Substitutions in a nanobody designed against a bacterial reverse transcriptase domain-containing protein

Our target, a bacterial reverse transcriptase domain-containing protein or possibly one domain of it, has this sequence: MTKASIDLQDLRRRIYVKAKAEPSWRFWGLYVHVCQMETLRATYEMAKENDGAPGIDGVTFEAIETQGVEALLEQLRGELIGRTYQPLPARRQEIPKDGGKVRVLSIPAIRDRVVEGALKLILEPVFEADFQPGSYG

Our starting binder, a nanobody, has this one: QVQLQESGGGLVQAGGSLRLSCVASGRLSDTDLTVWFRQAPGKERKFVAAIWDDLTKYAESVKGRFTISRDNAKNTVHLQMNSLKPEDTAVYYCHSFSFLRGADYWGKGTQVTVSS

Predicted complex (target, then binder):
Amino acid sequence: MTKASIDLQDLRRRIYVKAKAEPSWRFWGLYVHVCQMETLRATYEMAKENDGAPGIDGVTFEAIETQGVEALLEQLRGELIGRTYQPLPARRQEIPKDGGKVRVLSIPAIRDRVVEGALKLILEPVFEADFQPGSYG
Amino acid sequence: QVQLQESGGGLVQAGGSLRLSCVASGRLSDTDLTVWFRQAPGKERKFVAAIWDDLTKYAESVKGRFTISRDNAKNTVHLQMNSLKPEDTAVYYCHSFSFLRGADYWGKGTQVTVSS
């Protein structure tokens, strides 16, 4: 907690500096919320409820539950704050369809589903509400 | 490195239309937030419209007249501007914010001039 709180304060300071330099500072403020542990936990639970196939890394929800969900989320948070996060390539899966054609599914790694879900959790309400650059949060 | 280039600006009579394009040299993602801003001479840059995933938002002054859209096949975000007014005269900039890369990119701007 103490390290995570210090890292979050550093992220907020970097956003403040960016906001002073750029007119789009309000959108940078949303990034702080994407990086919060409660955001990442909520999106992990949503991803688990949907329980899709693993991505290219082969990591399953069972493996994550065994090794520790909190450890995964802290690692993701650290990567997001430190700007070292990179999504893995999605796993491509062909699904047969009528007429001998195929449909291609793109299956992200579970860790990447968590990050994408965090973005949606934070951004969708902003777009659905009376959005103005200074009114989020 | 992602670079953005705006195009489609020009001189138009009030009541006319223009379609701006913002083309990225790298691939834009559904998770990238793209925003159009505009800046009149001597004024601060102002929000016009935003698109993220399939969600859009507009400044009140342009609602019903402007439409933002994305063409992922062409790495392009468009701003369709209808019923243009002299107040819409400005340099229009596109800005792409990539949450996953922790970075943002600006275009160089395109001039829109609406004569009465």
């Amino acid at each position: 907690m103490t390290k995570a709180s210090i890292d979050l304060q550093d992220l907020r300071r970097r956003i403040y500096v960016k906001a002073k330099a750029e007119p789009s500072w309000r959108f940078w403020g949303l990034y702080v919320h994407v990086c919060q542990m409660e955001t990442l936990r909520a999106t992990y639970e949503m991803a688990k409820e949907n329980d899709g196939a693993p991505g290219i890394d082969g990591v399953t929800f069972e493996a994550i539950e065994t090794q520790g969900v909190e450890a995964l989320l802290e690692q993701l948070r650290g990567e997001l704050i430190g700007r070292t996060y990179q999504p893995l390539p999605a796993r491509r899966q062909e699904i047969p369809k009528d007429g001998g054609k195929v449909r291609v599914l793109s299956i992200p790694a579970i860790r990447d589903r968590v990050v994408e879900g965090a973005l949606k959790l934070i951004l969708e309400p902003v777009f659905e509400a009376d959005f103005q650059p200074g009114s989020y949060g | 490195q992602v670079q953005l280039q705006e195009s489609g600006g020009g001189l138009v009579q009030a009541g006319g239309s223009l379609r701006l394009s913002c083309v990225a040299s790298g691939r834009l993602s559904d998770t990238d937030l793209t925003v159009w801003f505009r800046q009149a001479p001597g004024k601060e840059r102002k929000f016009v419209a935003a698109i993220w995933d399939d969600l859009t938002k507009y400044a009140e002054s342009v609602k019903g007249r402007f439409t933002i859209s994305r063409d992922n096949a062409k790495n392009t975000v468009h701003l369709q501007m209808n019923s243009l007014k002299p107040e819409d005269t400005a340099v229009y900039y596109c800005h792409s914010f990539s949450f996953l890369r922790g970075a943002d990119y600006w275009g160089k701007g395109t001039q829109v001039t609406v004569s009465s």

The site is largely helical. Target Leu119, Leu123 and Phe127 form a hydrophobic patch bordered by the charged Glu116, Lys120, Glu124 and Asp130, and the binder covers it mainly with CDR1 and CDR2. CDR3 also reaches target Trp28 and Tyr31, and a loop carrying Arg83 and Tyr85. Residues are numbered sequentially along each chain, without an antibody numbering scheme.

Every structure and outcome here is computed, and none has been confirmed by experiment. Each variant is built on, and compared with, the best design so far, which we call the template.

1. We begin with binder Thr56 to Ala, which is predicted to be neutral. This CDR2 threonine only grazes target Phe127, and alanine does the same, so trimming the side chain apparently removes little that the interface uses. The starting design remains the template.

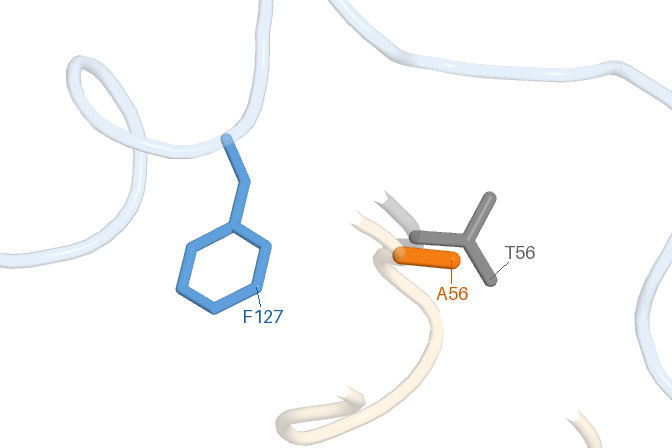
Binder Thr56 to Ala beside target Phe127, with the old side chain in gray, the new one in orange and target residues in blue. Only one of the repeated predictions is pictured each time, with dashes for its possible hydrogen bonds; only those that persist from model to model count as bonds in the text.

2. With Leu33 to Glu and Gly102 to Leu, predicted affinity falls sharply. In the template, Leu33 of CDR1 rests against target Phe27 and Phe127, while the Gly102 backbone in CDR3 hydrogen-bonds to target Arg83. The variant cannot be placed reliably on the target. Burying a carboxylate between aromatic rings is a plausible cause, but either substitution could contribute, and we keep neither.

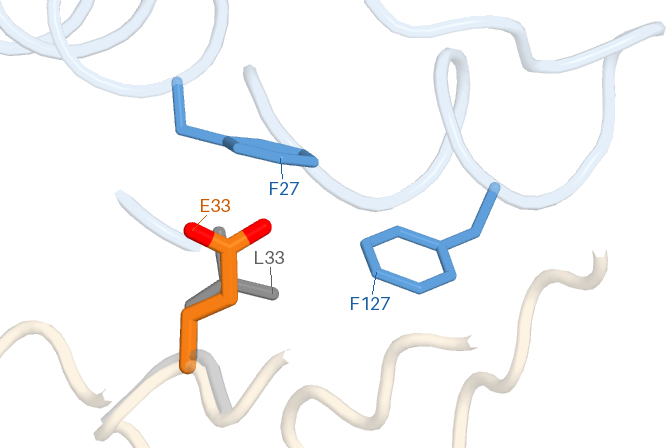
Binder Leu33 to Glu, overlaid on the template's pose, with target Phe27 and Phe127.

3. Asp53 to Val and Thr56 to Val are together predicted to be beneficial. Asp53 hardly reaches target Lys120, whereas Val53 packs against it, perhaps using the lysine's hydrocarbon stem. Position 56 still only brushes target Phe127. The binder also shifts: Thr31 meets target Glu116, Phe37 meets target Pro133, and Leu33 trades target Phe27 for Tyr136. We cannot divide the credit, and both valines enter the template.

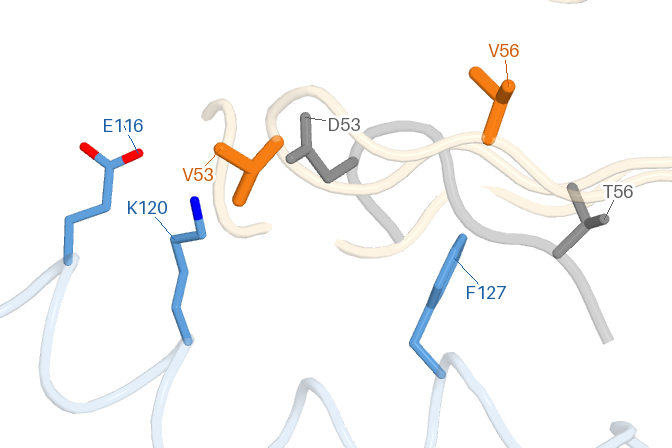
Binder Asp53 to Val and Thr56 to Val, with target Glu116, Lys120 and Phe127.

4. For Val56 to Thr with Lys57 to Ile, predicted binding is much weaker. Lys57, in CDR2, lies along target Phe127, hydrogen-bonds to the backbone of target Glu128 and forms a salt bridge with target Asp130. An isoleucine side chain can make neither polar interaction, and no dependable binding mode emerges. Since the starting design accommodates Thr56, losing the lysine is the likelier cause. The template stands.

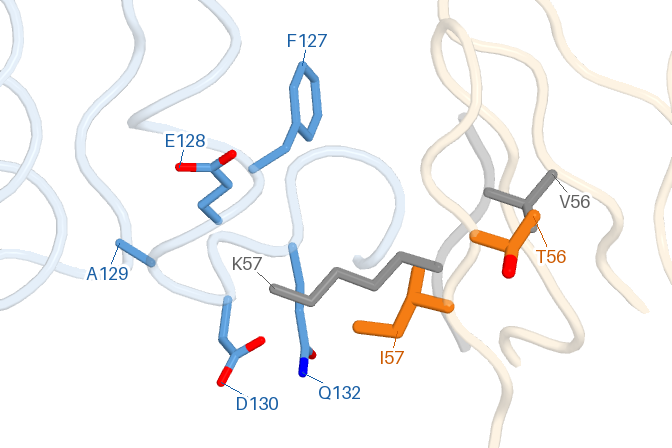
Binder Lys57 to Ile and Val56 to Thr, near target Phe127, Glu128 and Asp130.

5. Arg101 to Ile and Asp104 to Asn leave predicted affinity about the same. These CDR3 residues skim target Arg83 and Tyr136, respectively, and their replacements make no lasting contact. Elsewhere, gains and losses may offset each other: binder Phe99, for example, reaches target Phe127 but loses its backbone hydrogen bond to target Arg83. Neither substitution is retained.

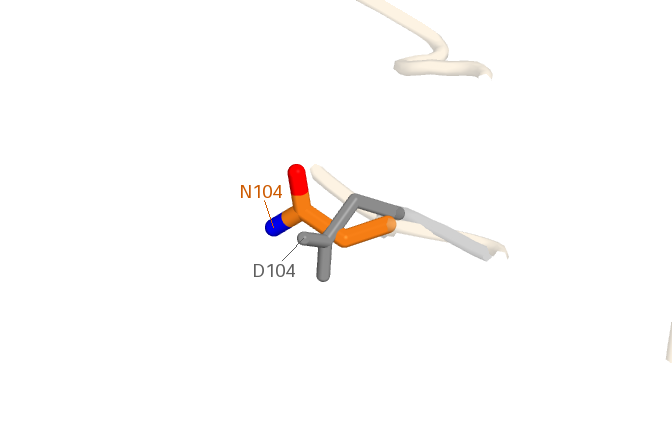
Binder Asp104 to Asn, with the old binder overlaid on the new pose and no target residue close enough to draw.

6. Arg101 to Ile alone is also predicted to be neutral. Its faint contact with target Arg83 disappears and the binder moves, so that Arg27 hydrogen-bonds to the backbone of target Leu88 while Phe97 leaves target Trp28. The arginine at 101 seems dispensable, but isoleucine offers no advantage and is not kept.

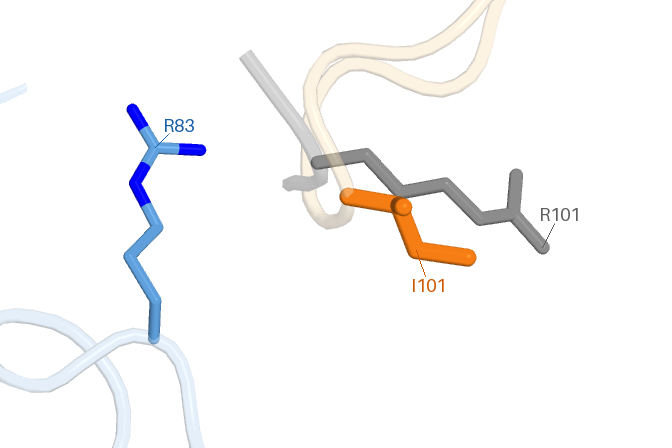
Binder Arg101 to Ile beside target Arg83.

7. Combining Lys57 to Val with Arg101 to Glu is predicted to be strongly deleterious. Valine cannot supply the salt bridge to target Asp130 or the hydrogen bond to the target Glu128 backbone, and the variant finds no convincing placement. The new glutamate may contribute, but the parallel with variant 4 points toward Lys57. We stay with the template.

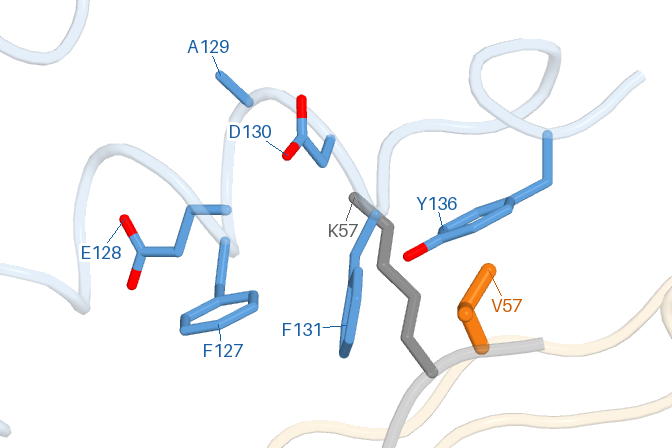
Binder Lys57 to Val, with target residues including Phe127, Glu128 and Asp130.

8. With Phe97 to Met and Phe99 to Val, predicted binding is essentially unchanged. Met97 keeps the contact with target Phe27 but loses Trp28. Val99 still touches target Phe27, Leu119 and Leu123, as the phenylalanine does. Smaller hydrophobic side chains seem adequate at these CDR3 positions, though neither is carried forward.

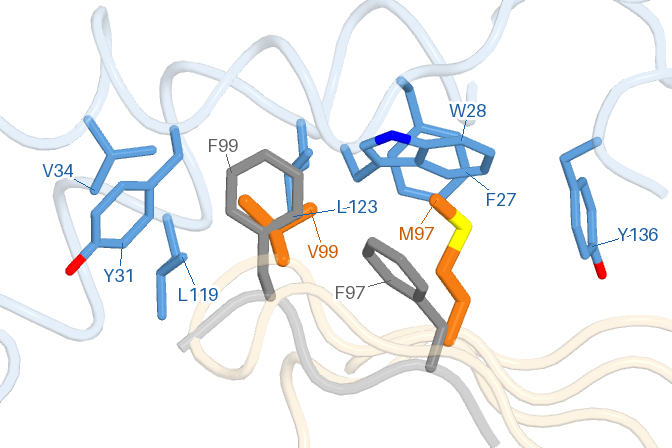
Binder Phe99 to Val and Phe97 to Met, near target Phe27, Trp28, Leu119 and Leu123.

9. Phe99 to Ser is predicted to be neutral. Serine gives up the packing against target Phe27, Leu119 and Leu123 but preserves the backbone hydrogen bond to target Arg83. New contacts may compensate, as binder Leu33 regains target Phe27, and binder Phe47 and Ala50 reach target Phe131. So a well-packed residue is not necessarily an essential one. The template keeps Phe99.

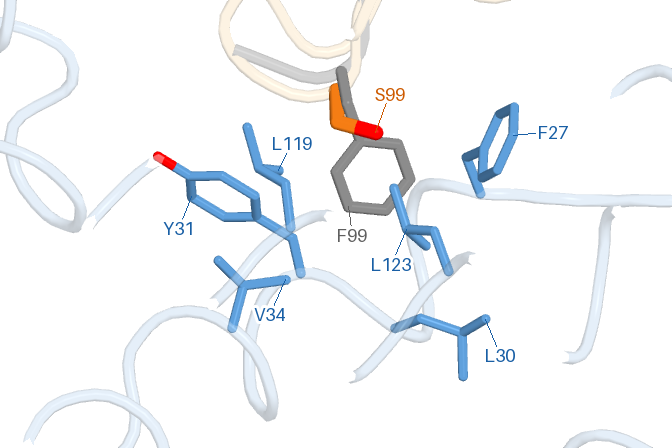
Binder Phe99 to Ser, near target Phe27, Tyr31, Leu119 and Leu123.

10. Next come Phe99 to Leu and Gly102 to Leu, and predicted affinity holds steady. Leu99 retains target Leu119 and Leu123 but loses the Phe27 contact and the bond to Arg83. Leu102 leans on target Arg83, which glycine scarcely touches, and the binder shifts to pair Asp30 with target Lys120. The template is unchanged, but the tolerance of Leu102 here makes Glu33 the stronger suspect in variant 2.

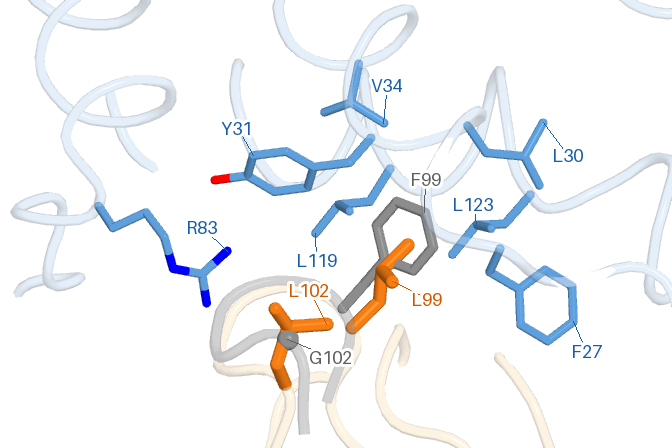
Binder Phe99 to Leu and Gly102 to Leu, near target Phe27, Arg83, Leu119 and Leu123.

11. With Val56 to Tyr and Phe97 to Thr, predicted affinity rises. Tyr56 makes no stable target contact, losing even the valine's light touch on target Phe127. Thr97 stays against target Trp28 but no longer reaches Phe27. These contacts do not explain the gain, and neither substitution is tested alone. Both join the template.

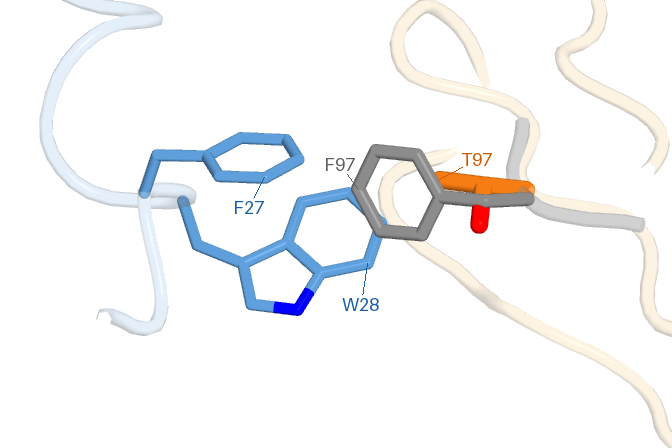
Binder Phe97 to Thr, with target Phe27 and Trp28.

12. Val53 to Gln plus Leu100 to Val is predicted to be deleterious. Gln53 adds a hydrogen bond to target Glu116 but gives up the packing on Lys120. In CDR3, Val100 keeps target Tyr85 and gains Leu80, yet loses target Leu119 and the backbone bond to Arg83, and the binder repositions. Losses at either position could outweigh the new hydrogen bond. We set this variant aside.

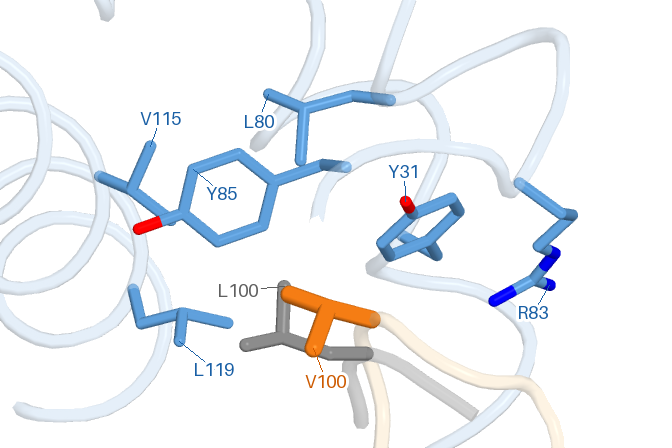
Binder Leu100 to Val, near target Leu80, Arg83, Tyr85 and Leu119.

13. Arg27 to Ile and Trp52 to Ile give weaker predicted binding. Binder position 27 has no persistent contact before or after. Trp52, however, spreads from CDR2 across target Leu119, Lys120, Leu123, Glu124 and Phe127, while isoleucine, in a shifted pose, covers only Leu123 and Phe127. Losing the broad indole surface against this helix is the likelier explanation, and the template stays as it is.

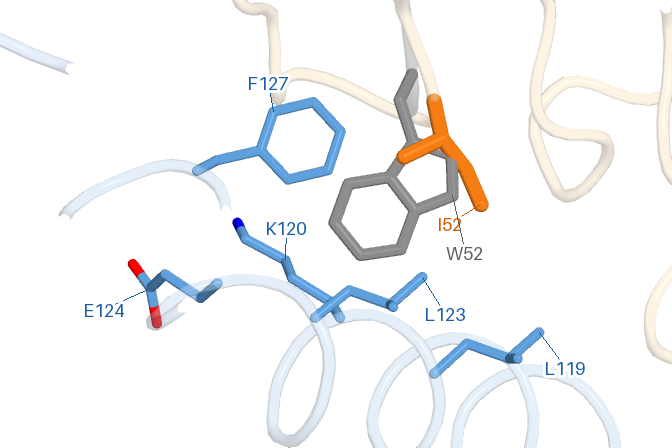
Binder Trp52 to Ile, with target Leu119, Lys120, Leu123, Glu124 and Phe127.

14. Leu33 to Trp, on its own, is predicted to be beneficial. In this template leucine contacts only target Phe127, whereas tryptophan also reaches Val126 and Pro133. Binder Phe37, Phe47 and His95 pick up target Gly134, Gln132 and Pro133, respectively. The larger ring probably fills spare room and helps seat that target loop against the binder. Trp33 goes into the template.

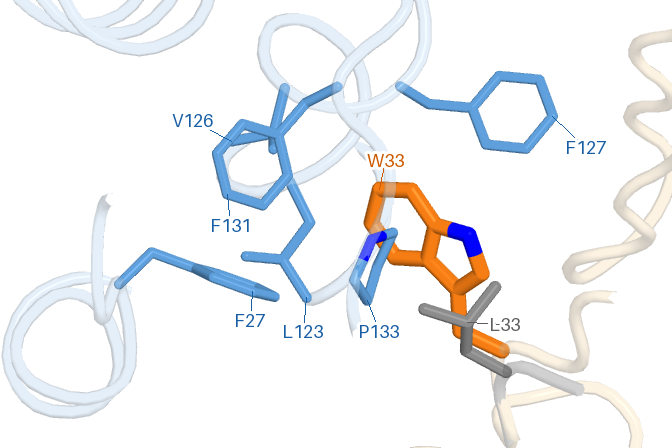
Binder Leu33 to Trp, near target Phe27, Val126, Phe127 and Pro133.

15. With Ala50 to Asp and Phe99 to Leu, predicted affinity falls. In CDR2, Asp50 exchanges the contact with target Phe127 for Phe131 and a hydrogen bond to Tyr136. Leu99 misses target Leu30 and Val34, which Phe99 now reaches, and as the binder shifts, Trp33 loses target Val126. Variant 10 tolerates Leu99, so a charge beside the aromatic patch may be the problem, although that comparison involves an earlier template. Neither substitution is kept.

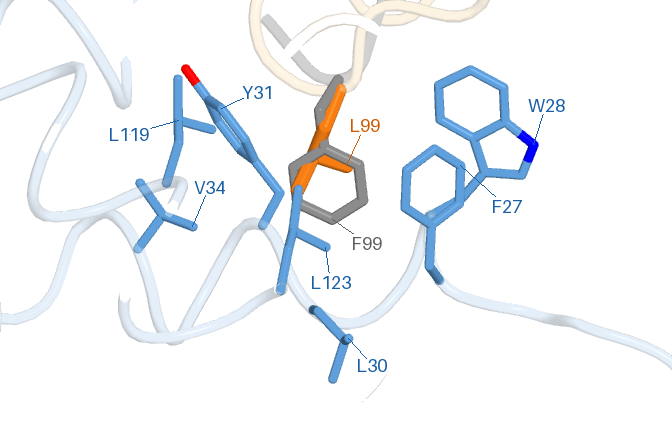
Binder Phe99 to Leu, with target residues including Phe27, Leu30, Tyr31 and Val34.

16. Trp33 to Tyr makes predicted binding far weaker. Tyrosine packs against target Phe27 and Phe127 and hydrogen-bonds to Asp130, and binder Lys57 gains bonds to the target backbone. But position 33 loses target Val126 and Pro133, and the loop contacts that binder Phe37, Phe47 and His95 gain in variant 14 disappear too. Extra hydrogen bonds apparently cannot replace the reach of the indole, so Trp33 stays.

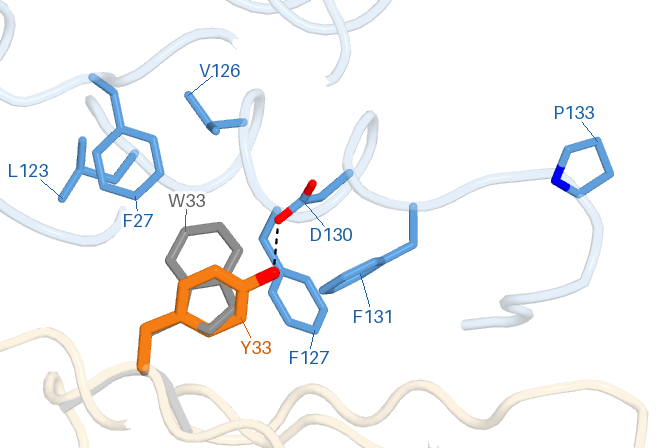
Binder Trp33 to Tyr, near target Val126, Phe127, Asp130 and Pro133.

17. Gly102 to Phe and Asp104 to Ile are jointly predicted to be deleterious. Phe102 presses on target Trp28 and Arg83, which glycine only skims, and Ile104 keeps the aspartate's contact with target Trp28. Farther away, binder Trp33, Phe37 and Phe47 lose target Pro133, Gly134 and Gln132, respectively, while contacts form with target Phe131. Added bulk in CDR3 may therefore disturb packing across the interface. We keep the template.

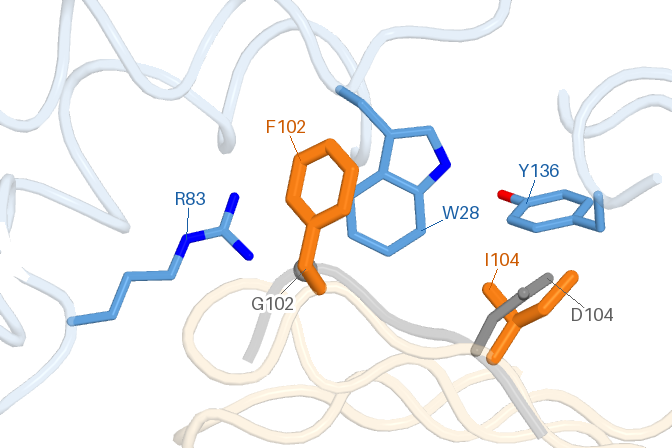
Binder Gly102 to Phe and Asp104 to Ile, with target Trp28, Arg83 and Tyr136.

18. For Ser29 to Tyr, predicted binding is stronger. This CDR1 serine makes no consistent contact, whereas tyrosine lies against target Pro87, and aromatic rings often pair well with proline. Binder Arg27 also settles on that proline and hydrogen-bonds to the backbones of target Pro87 and Leu88. The Leu88 bond appears without benefit in variants 6, 10 and 15, so the contacts with Pro87 more plausibly explain the gain. Tyr29 is retained.

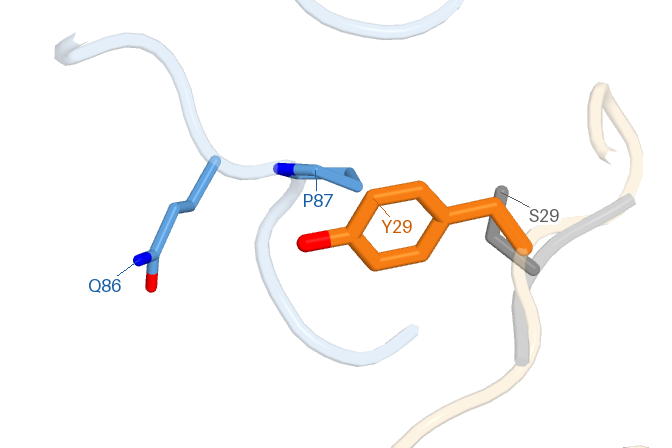
Binder Ser29 to Tyr, with target Gln86 and Pro87.

Variant 18 is the best design overall, with this sequence: QVQLQESGGGLVQAGGSLRLSCVASGRLYDTDWTVWFRQAPGKERKFVAAIWVDLYKYAESVKGRFTISRDNAKNTVHLQMNSLKPEDTAVYYCHSTSFLRGADYWGKGTQVTVSS

Relative to the start, it carries Ser29 to Tyr, Leu33 to Trp, Asp53 to Val, Thr56 to Tyr and Phe97 to Thr. Its predicted binding is far stronger, and its interface is modelled with confidence.

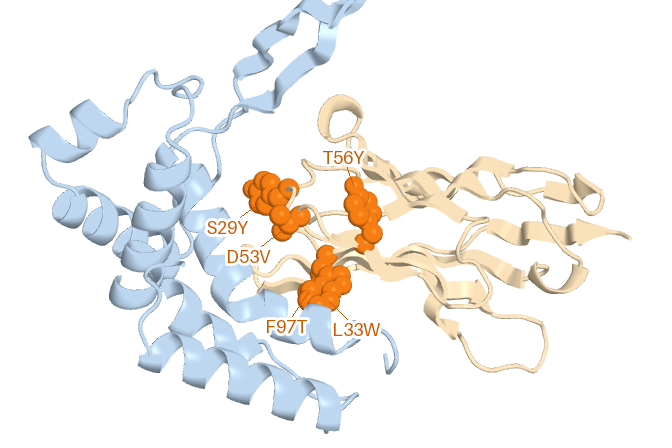
The whole final complex, with the target in pale blue, the binder in pale orange and side chains that differ from the start as orange spheres.

So what does this target want from a binder? The predictions favor broad aromatic surfaces around target Phe127, with binder Trp52 across the helix and Trp33 reaching the target loop at Pro133. At the edges, they favor a lysine at binder position 57, paired with target Asp130, and a tyrosine at 29, against target Pro87. Binder Val53, Tyr56, Thr97 and Leu100 are also favored, though only on the evidence of paired substitutions. Binder Phe99 packs widely but accepts smaller residues in an earlier template, and Arg101 appears to contribute little.

The predictions argue most directly against tyrosine in place of binder Trp33. From paired substitutions, they also disfavor acidic side chains at 33 or 50, branched hydrophobic residues at 57, a smaller residue at 52, and bulky hydrophobic residues at 102 and 104 together. Where a variant gains a hydrogen bond but gives up hydrophobic packing, the predictions tend to favor keeping the packing.